Changing an antibody Fv against a DUF1330 domain-containing protein

The target is a DUF1330 domain-containing protein from Pseudomonadota: MHLIEILLPLRDADGEAFPAEYYDDLAQHLTDKFGGVTSFLRAPAEGRWHGGGATQREDIAVMEVMARSFDREWWAALKNELTAKFRQEELIVRCQMVELL

The starting Fv, numbered sequentially along each chain, is the first template: VH: EVQLVESGGGLVQPGKSLKLSCEASGFSFRYFDMHWVRQAPGRGLESVAYILFNGSSKKYADAVKGRFTVSRDNAKNLLFLQMNILKSEDTAMYYCARLDPNSAYWGQGTMVTVSS VL: DIQMTQSPSSLPASLGDRVTINCQASQDVDDLLNWYQQKPGKAPKLLIYYADDLADGVPSRFSGSGSGRDSSFTISSLESEDIGSYYCQQTDRTPYTFGPGTKLEIK

Folding the sequences together gives this model.
Amino acid sequence: MHLIEILLPLRDADGEAFPAEYYDDLAQHLTDKFGGVTSFLRAPAEGRWHGGGATQREDIAVMEVMARSFDREWWAALKNELTAKFRQEELIVRCQMVELL
Amino acid sequence: EVQLVESGGGLVQPGKSLKLSCEASGFSFRYFDMHWVRQAPGRGLESVAYILFNGSSKKYADAVKGRFTVSRDNAKNLLFLQMNILKSEDTAMYYCARLDPNSAYWGQGTMVTVSS
Amino acid sequence: DIQMTQSPSSLPASLGDRVTINCQASQDVDDLLNWYQQKPGKAPKLLIYYADDLADGVPSRFSGSGSGRDSSFTISSLESEDIGSYYCQQTDRTPYTFGPGTKLEIK
């Protein structure tokens, strides 16, 4: 099994919240394709990216998917779409292998 | 309920063009990659074209590269196959398909016959 | 593109037989391999996904196995309704390519 996580900002560079539809649409997309999604708020200790703007110290939304296969092209396309939609330089999408008991 | 309905097939002369359409319903079309698969009479299944869910990537079988173009209109839940410079070997049933690693949905197919 | 082969191309068999169809990929596809049944005049039907998982509503006499480049599909006891063509398909990378098919006939 693959555990895929998408780290999303809650606010733009001006401190304005993104439309709730952005998160709802993504959750629906992942639910339709993978059969489910887990979303939660995570208070960041400190998030820093090379070449990023302001320090990433605000809360983030995390969308989590469990999938048996990992289509890199599909996830790269989704990441690019979200990067543009959330006006980021680069979003974090990460994948790790996990074992279900 | 997932439904895929192809249209636009028919009899056409070699060298001419034809555009196939597929109308999708029962799922969020814009979230899924789509495929065109063909089957010549008495022959096996052949992948023809693939298009990513947002249309940003397309792939083609070697036999149709440069002649066929896949496209999609996610606002209208439509998938298209523009077929140019048709040859007799393009004669086949053409299926619109959603092919996931763990599920598959097929249309009824539309027959394309390329003959003088 | 990943090339797929199948053997045999034609398989005459008797009711009640155990039949096995083999599939090979030109490169490692892990367990990302599906099996389809196609009856004359119909669209293909998914039987097995991820090499060995039964699709919903598929009888337990159908099974699959394998990983890497090699996989197989088995019908434990052939029934008359199983006549048709069978195709393997890799789902490791697009385009998802199909094997050339095996025509299963009652002799």

All structures and binding outcomes here are computational predictions, and none has been measured.

1. Q: Is the VH F32N mutant, in CDR-H1, predicted to be the better binder?

A: No, it is predicted to be worse, and the template stays. VH F32 lies against target D32 and K33, whereas asparagine only grazes D32. VH R98 gains a hydrogen bond to the target D32 backbone, apparently too little to replace the ring's packing.

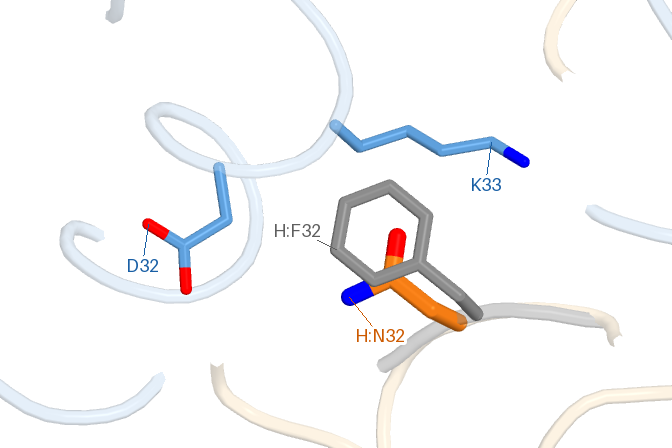
VH F32N is shown beside target D32 and K33, with the old side chain gray, the new one orange and target residues blue. Each close-up shows one of several predicted models, with close polar atoms joined by dashes; the text goes by what most predictions agree on, which may be fewer bonds.

2. Q: Is VH D100E, in CDR-H3, deleterious to binding?

A: No, it is predicted to be advantageous, and this mutant becomes the template. The aspartate has no stable target contact, while glutamate forms a salt bridge with helical target residue K33. One extra methylene probably brings the charge within reach.

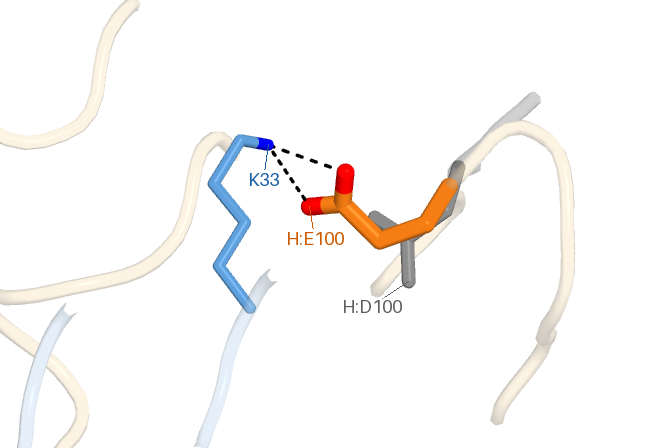
VH D100E is shown with target K33.

3. Q: Does combining VH Y31K in CDR-H1 with VH L52I and S57L in CDR-H2 gain or lose affinity?

A: It gains predicted affinity, and all three changes enter the template. VH K31 keeps the contacts with target H29 and forms a salt bridge with D25, giving up tyrosine's Q28 packing and bond to the D25 backbone. VH I52 retains target W74 but loses A77, and VH L57 packs against target E73 where serine made a hydrogen bond. Elsewhere, VH D33 bonds to target W74 and no longer sits near the like-charged D71, while VH F32 loses target K33. This mutant alone cannot show which change helps.

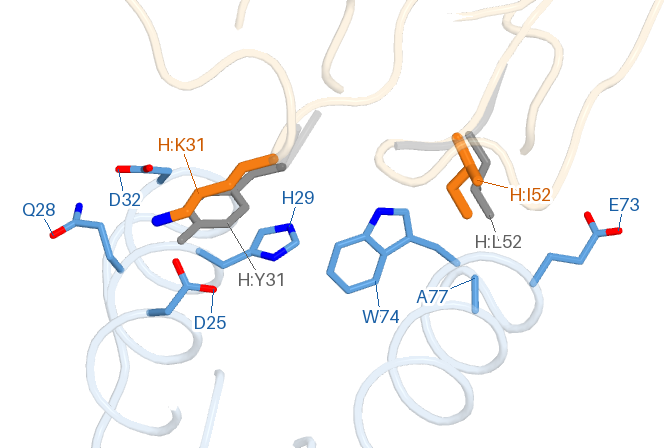
VH Y31K and L52I are shown with target D25, Q28, H29, D32, E73, W74 and A77.

4. Q: Is a mutant with VH F53L (CDR-H2), VL Y50W (CDR-L2) and VL T94Y (CDR-L3) expected to keep, gain or lose binding?

A: It is expected to lose a great deal, so the template stands. VH F53 packs against target H29, W74, A77 and L78, but leucine reaches only H29. The Fv shifts, with VL position 50 moving from target R68 to F34 and G35. VL Y94 bonds to target K33 and lies against K33 and W74, where threonine only brushed D71 and E73. CDR-H1 loses some contacts with target H29 and D32, and new contacts elsewhere evidently fail to compensate. No single change can be blamed.

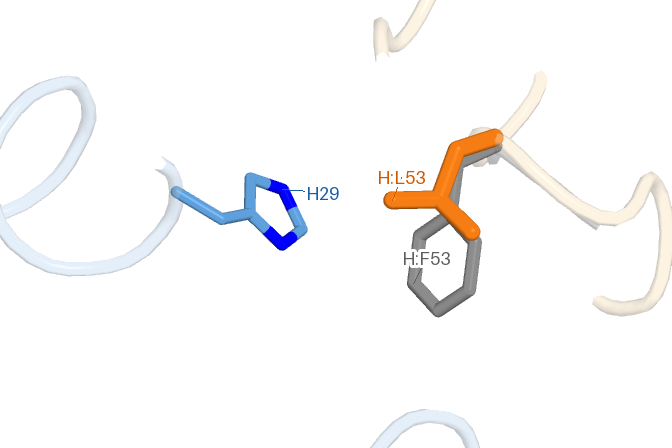
VH F53L is shown near target H29, with the old binder laid onto the new pose.

5. Q: Would swapping the template for the single VL Y50W mutant improve our hit?

A: No, it is a lateral change in the prediction and is not kept. Either ring rests against target R68, although VL D53 loses its salt bridge to that arginine. Tryptophan alone therefore seems unlikely to explain mutant 4.

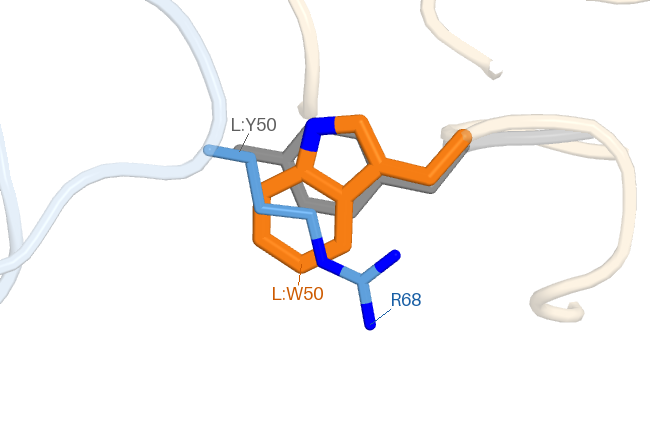
VL Y50W is shown with target R68.

6. Q: Should I worry about what VH K31Y does to binding?

A: No, it is predicted to enhance binding, and this becomes the template. The restored tyrosine trades lysine's salt bridge for hydrogen bonds to the side chain and backbone of target D25, and packs along D25, Q28, H29 and D32. VH F32 also regains target K33. Broad coverage seems to suit this helix better than one charge pair, and the gain in mutant 3 now traces to VH L52I, S57L or both.

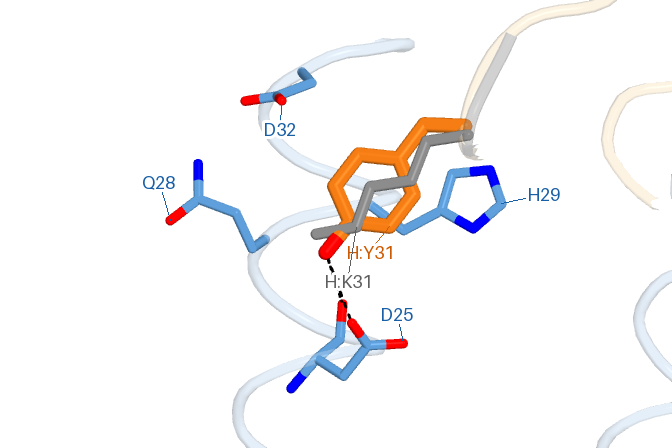
VH K31Y is shown with target D25, Q28, H29 and D32.

7. Q: Is the VH R30N mutant, in CDR-H1, predicted to be the better binder?

A: No, it is predicted to be comparable, so arginine stays. Asparagine gives up the salt bridge to target D25 and only skims H29, while VH Y31 loses packing and a hydrogen bond with target D25. These contacts appear to add little.

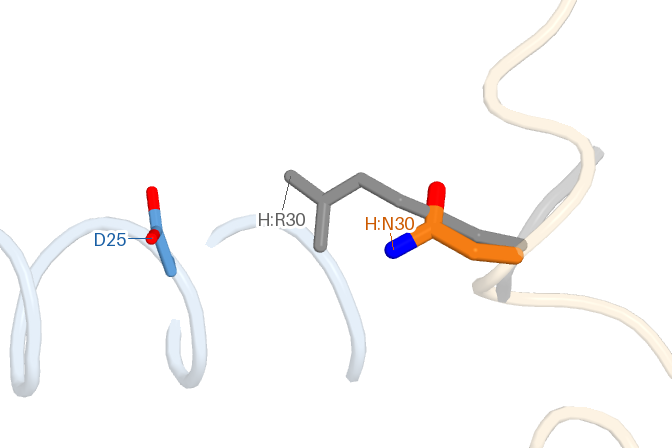
VH R30N is shown with target D25.

8. Q: Is VL D53Q, in CDR-L2, deleterious to binding?

A: No, it is computed to be neutral, and the template is unchanged. A salt bridge with target R68 becomes a glancing contact. That loop arginine also pairs with VL D31, which may make a second acid dispensable.

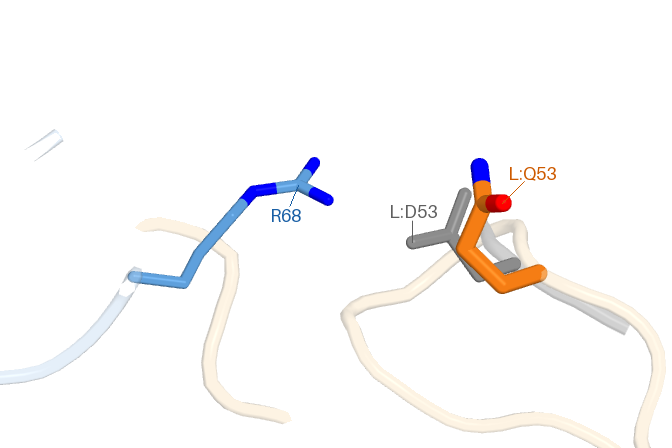
VL D53Q is shown with target R68.

9. Q: Does VH F53Y gain or lose affinity compared with the template?

A: Neither; predicted affinity is conserved, and phenylalanine stays. Tyrosine still packs against target H29 and W74, exchanging L78 for packing and a hydrogen bond with E81. The shared ring probably does the main work, with no net benefit from the hydroxyl.

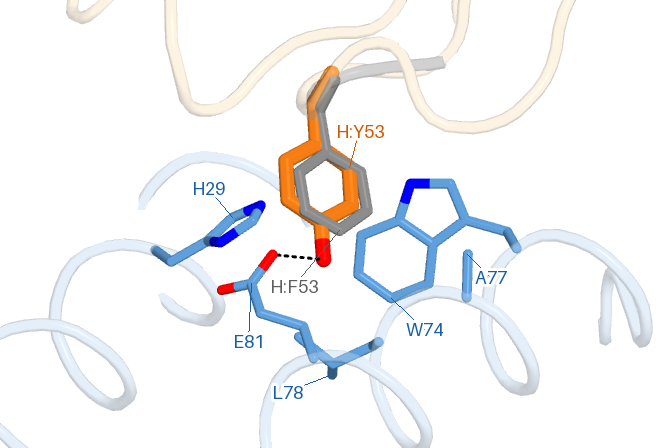
VH F53Y is shown with target H29, W74, A77, L78 and E81.

10. Q: Is VH R30K expected to keep, gain or lose binding?

A: It is expected to keep it, and is not adopted. Despite its positive charge, lysine makes no lasting target contact. The bridge to target D25 disappears and VH Y31 loosens its hold there, again suggesting that this bridge is optional.

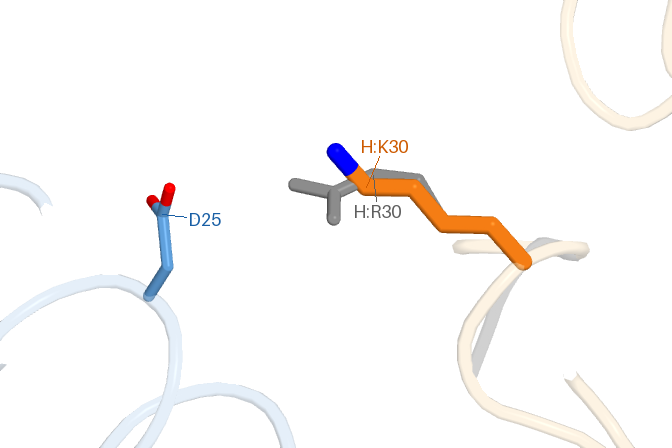
VH R30K is shown with target D25.

11. Q: Would swapping the template for VL R93E, in CDR-L3, improve our hit?

A: No, it is modelled as a sideways move, and the template remains. Neither side chain steadily engages the target, which probably explains why reversing the charge matters so little.

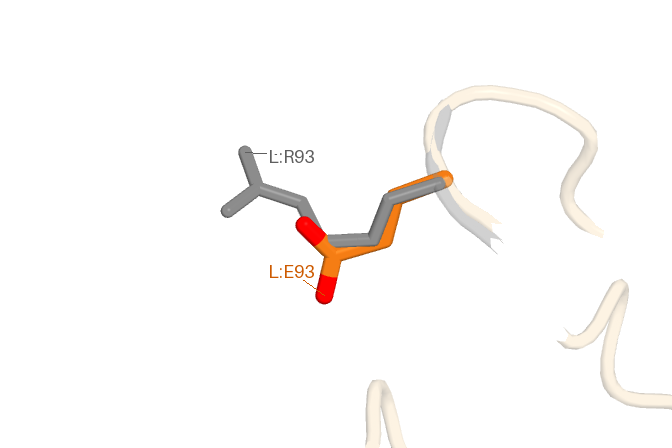
VL R93E is shown with no target residue close enough to draw.

12. Q: Should I worry about what VL D30E, in CDR-L1, does to binding?

A: No, it seems to leave predicted binding alone, and it is not carried forward. Neither acid holds a target contact, so the extra length apparently finds no partner here.

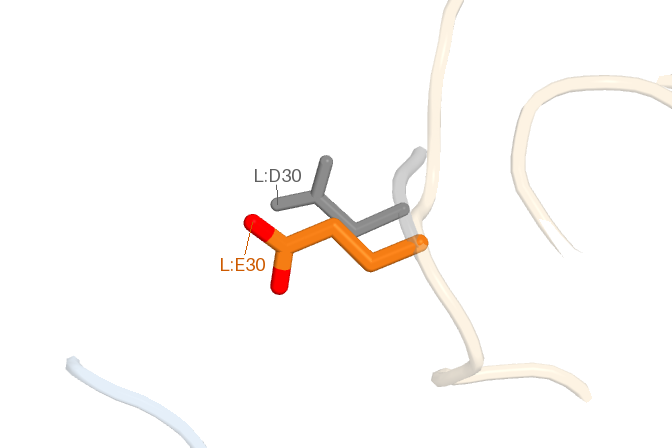
VL D30E is shown with no target residue close enough to draw.

13. Q: Is the VH F53V mutant predicted to be the better binder?

A: No, it is predicted to be far worse and is dropped. Valine keeps target H29 but loses W74 and L78. VH Y31 loses hydrogen bonds with target D25 and H29, and VH F32 loses target K33. New contacts, including a salt bridge from VH D33 to target K33, do not rescue it. Valine is probably too short to span the two target helices.

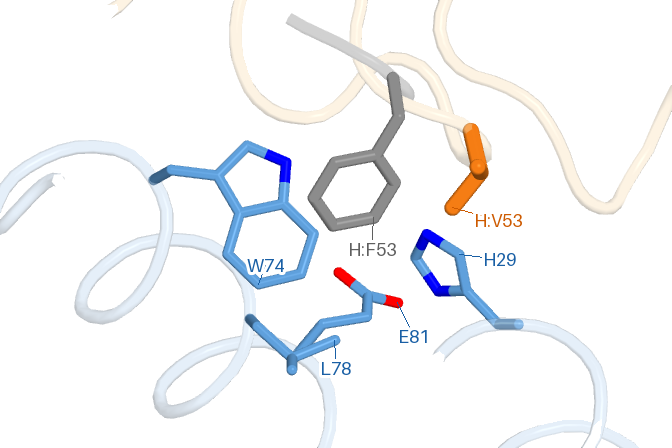
VH F53V is shown with target H29, W74, L78 and E81.

14. Q: Is VH F53D deleterious to binding?

A: Yes, it is predicted to be deleterious, and phenylalanine stays. Aspartate hydrogen-bonds to target H29 and W74 in place of the ring's packing against them and L78. VH D33 ends up near the like-charged target D71, and VH R30 and Y31 lose contacts with target D25. Polar bonds seem a poor substitute for a ring on this largely hydrophobic patch.

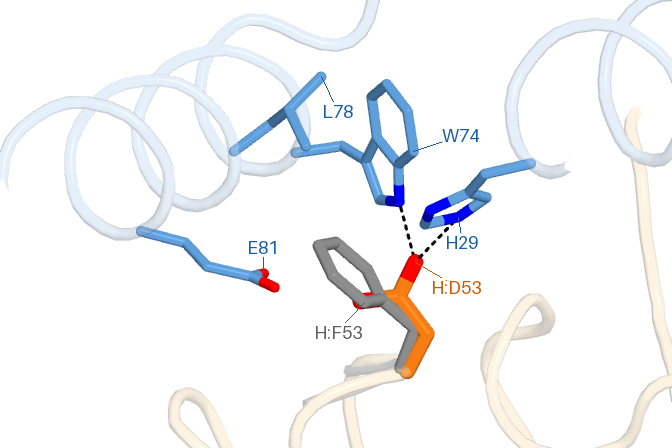
VH F53D is shown with target H29, W74, L78 and E81.

15. Q: Does VH F32N gain or lose affinity on the present template?

A: It loses predicted affinity and is set aside. Packing against target D32 and K33 again dwindles to a light touch on D32, and VH Y31 loses a bond to target D25. Target K33 gains a salt bridge from VH D33 and packing from VH E100, yet the ring appears to matter in both backgrounds.

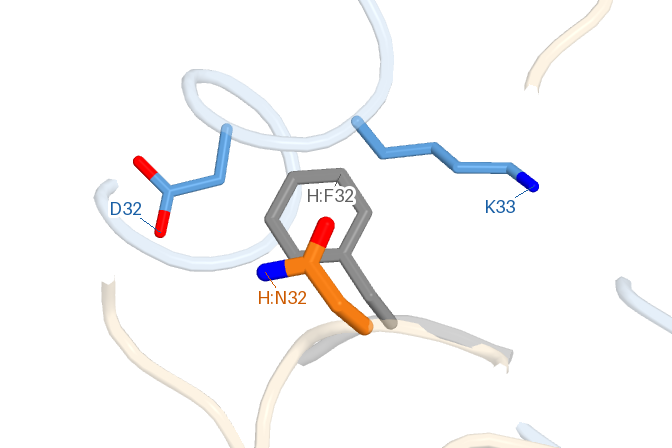
VH F32N is shown with target D32 and K33.

16. Q: Is a mutant with VH R30L, VH K59I (CDR-H2) and VL Y50H expected to keep, gain or lose binding?

A: It is expected to lose heavily, so the template stands. The VH changes remove salt bridges to target D25 and E73, respectively, and VH Y31 loses some contact with target D25. VL H50 still lies against target R68, and VH F53 picks up target A77. Since VH position 30 tolerates other changes, VH K59I or VL Y50H is the likelier cause, but none of the three is tested alone.

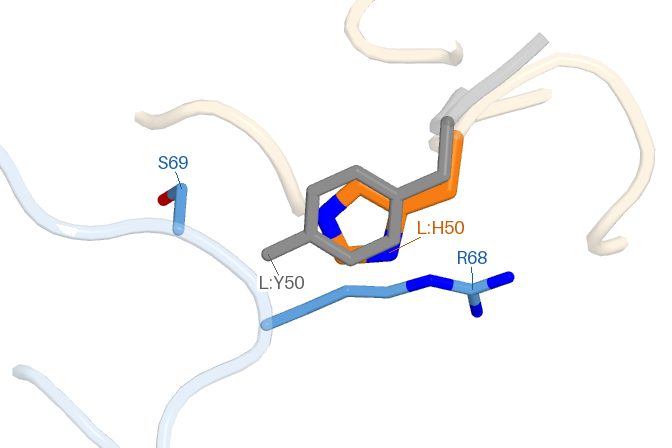
VL Y50H is shown with target R68 and S69.

17. Q: Would swapping the template for VL D31E, in CDR-L1, improve our hit?

A: No, it is predicted to be a lateral change, and aspartate stays. Both acids form the salt bridge with target R68, whose flexible side chain probably accommodates either length.

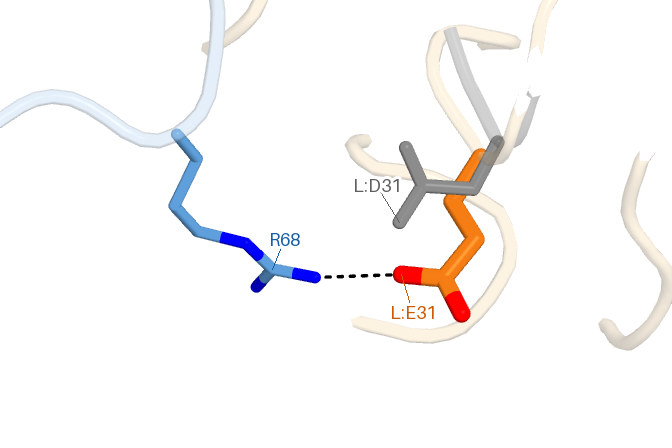
VL D31E is shown with target R68.

The best design is mutant 6, which carries VH L52I, S57L and D100E and is predicted to bind far better than the start, through a confidently modelled interface: VH: EVQLVESGGGLVQPGKSLKLSCEASGFSFRYFDMHWVRQAPGRGLESVAYIIFNGSLKKYADAVKGRFTVSRDNAKNLLFLQMNILKSEDTAMYYCARLEPNSAYWGQGTMVTVSS VL: DIQMTQSPSSLPASLGDRVTINCQASQDVDDLLNWYQQKPGKAPKLLIYYADDLADGVPSRFSGSGSGRDSSFTISSLESEDIGSYYCQQTDRTPYTFGPGTKLEIK

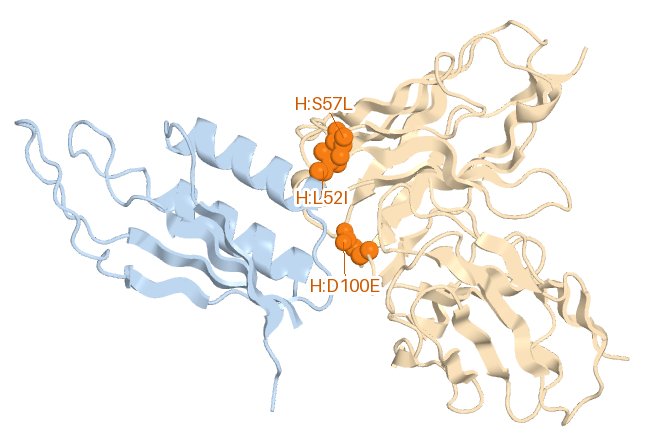
The whole final complex is shown with the target pale blue, the binder pale orange and side chains that differ from the start as orange spheres.

Against this target, the predictions favor aromatic packing on the helices: tyrosine at VH 31 along target D25 to D32, phenylalanine at VH 32 against target D32 and K33, and phenylalanine or tyrosine at VH 53 across target H29 and W74. They also favor VH I52 and L57, assessed only together, against target W74 and E73.

Around those contacts, they favor glutamate at VH 100, long enough to reach target K33. Keeping VH K59 opposite target E73 is prudent, though its role is not isolated. At target R68, either acid serves at VL 31, and tyrosine or tryptophan at VL 50. The salt bridges from VH R30 and VL D53 each seem dispensable, and the changes tried at VL 30 and 93 offer nothing. The main thing to avoid is replacing the rings at VH 31, 32 or 53 with small or charged side chains, even when new polar contacts form.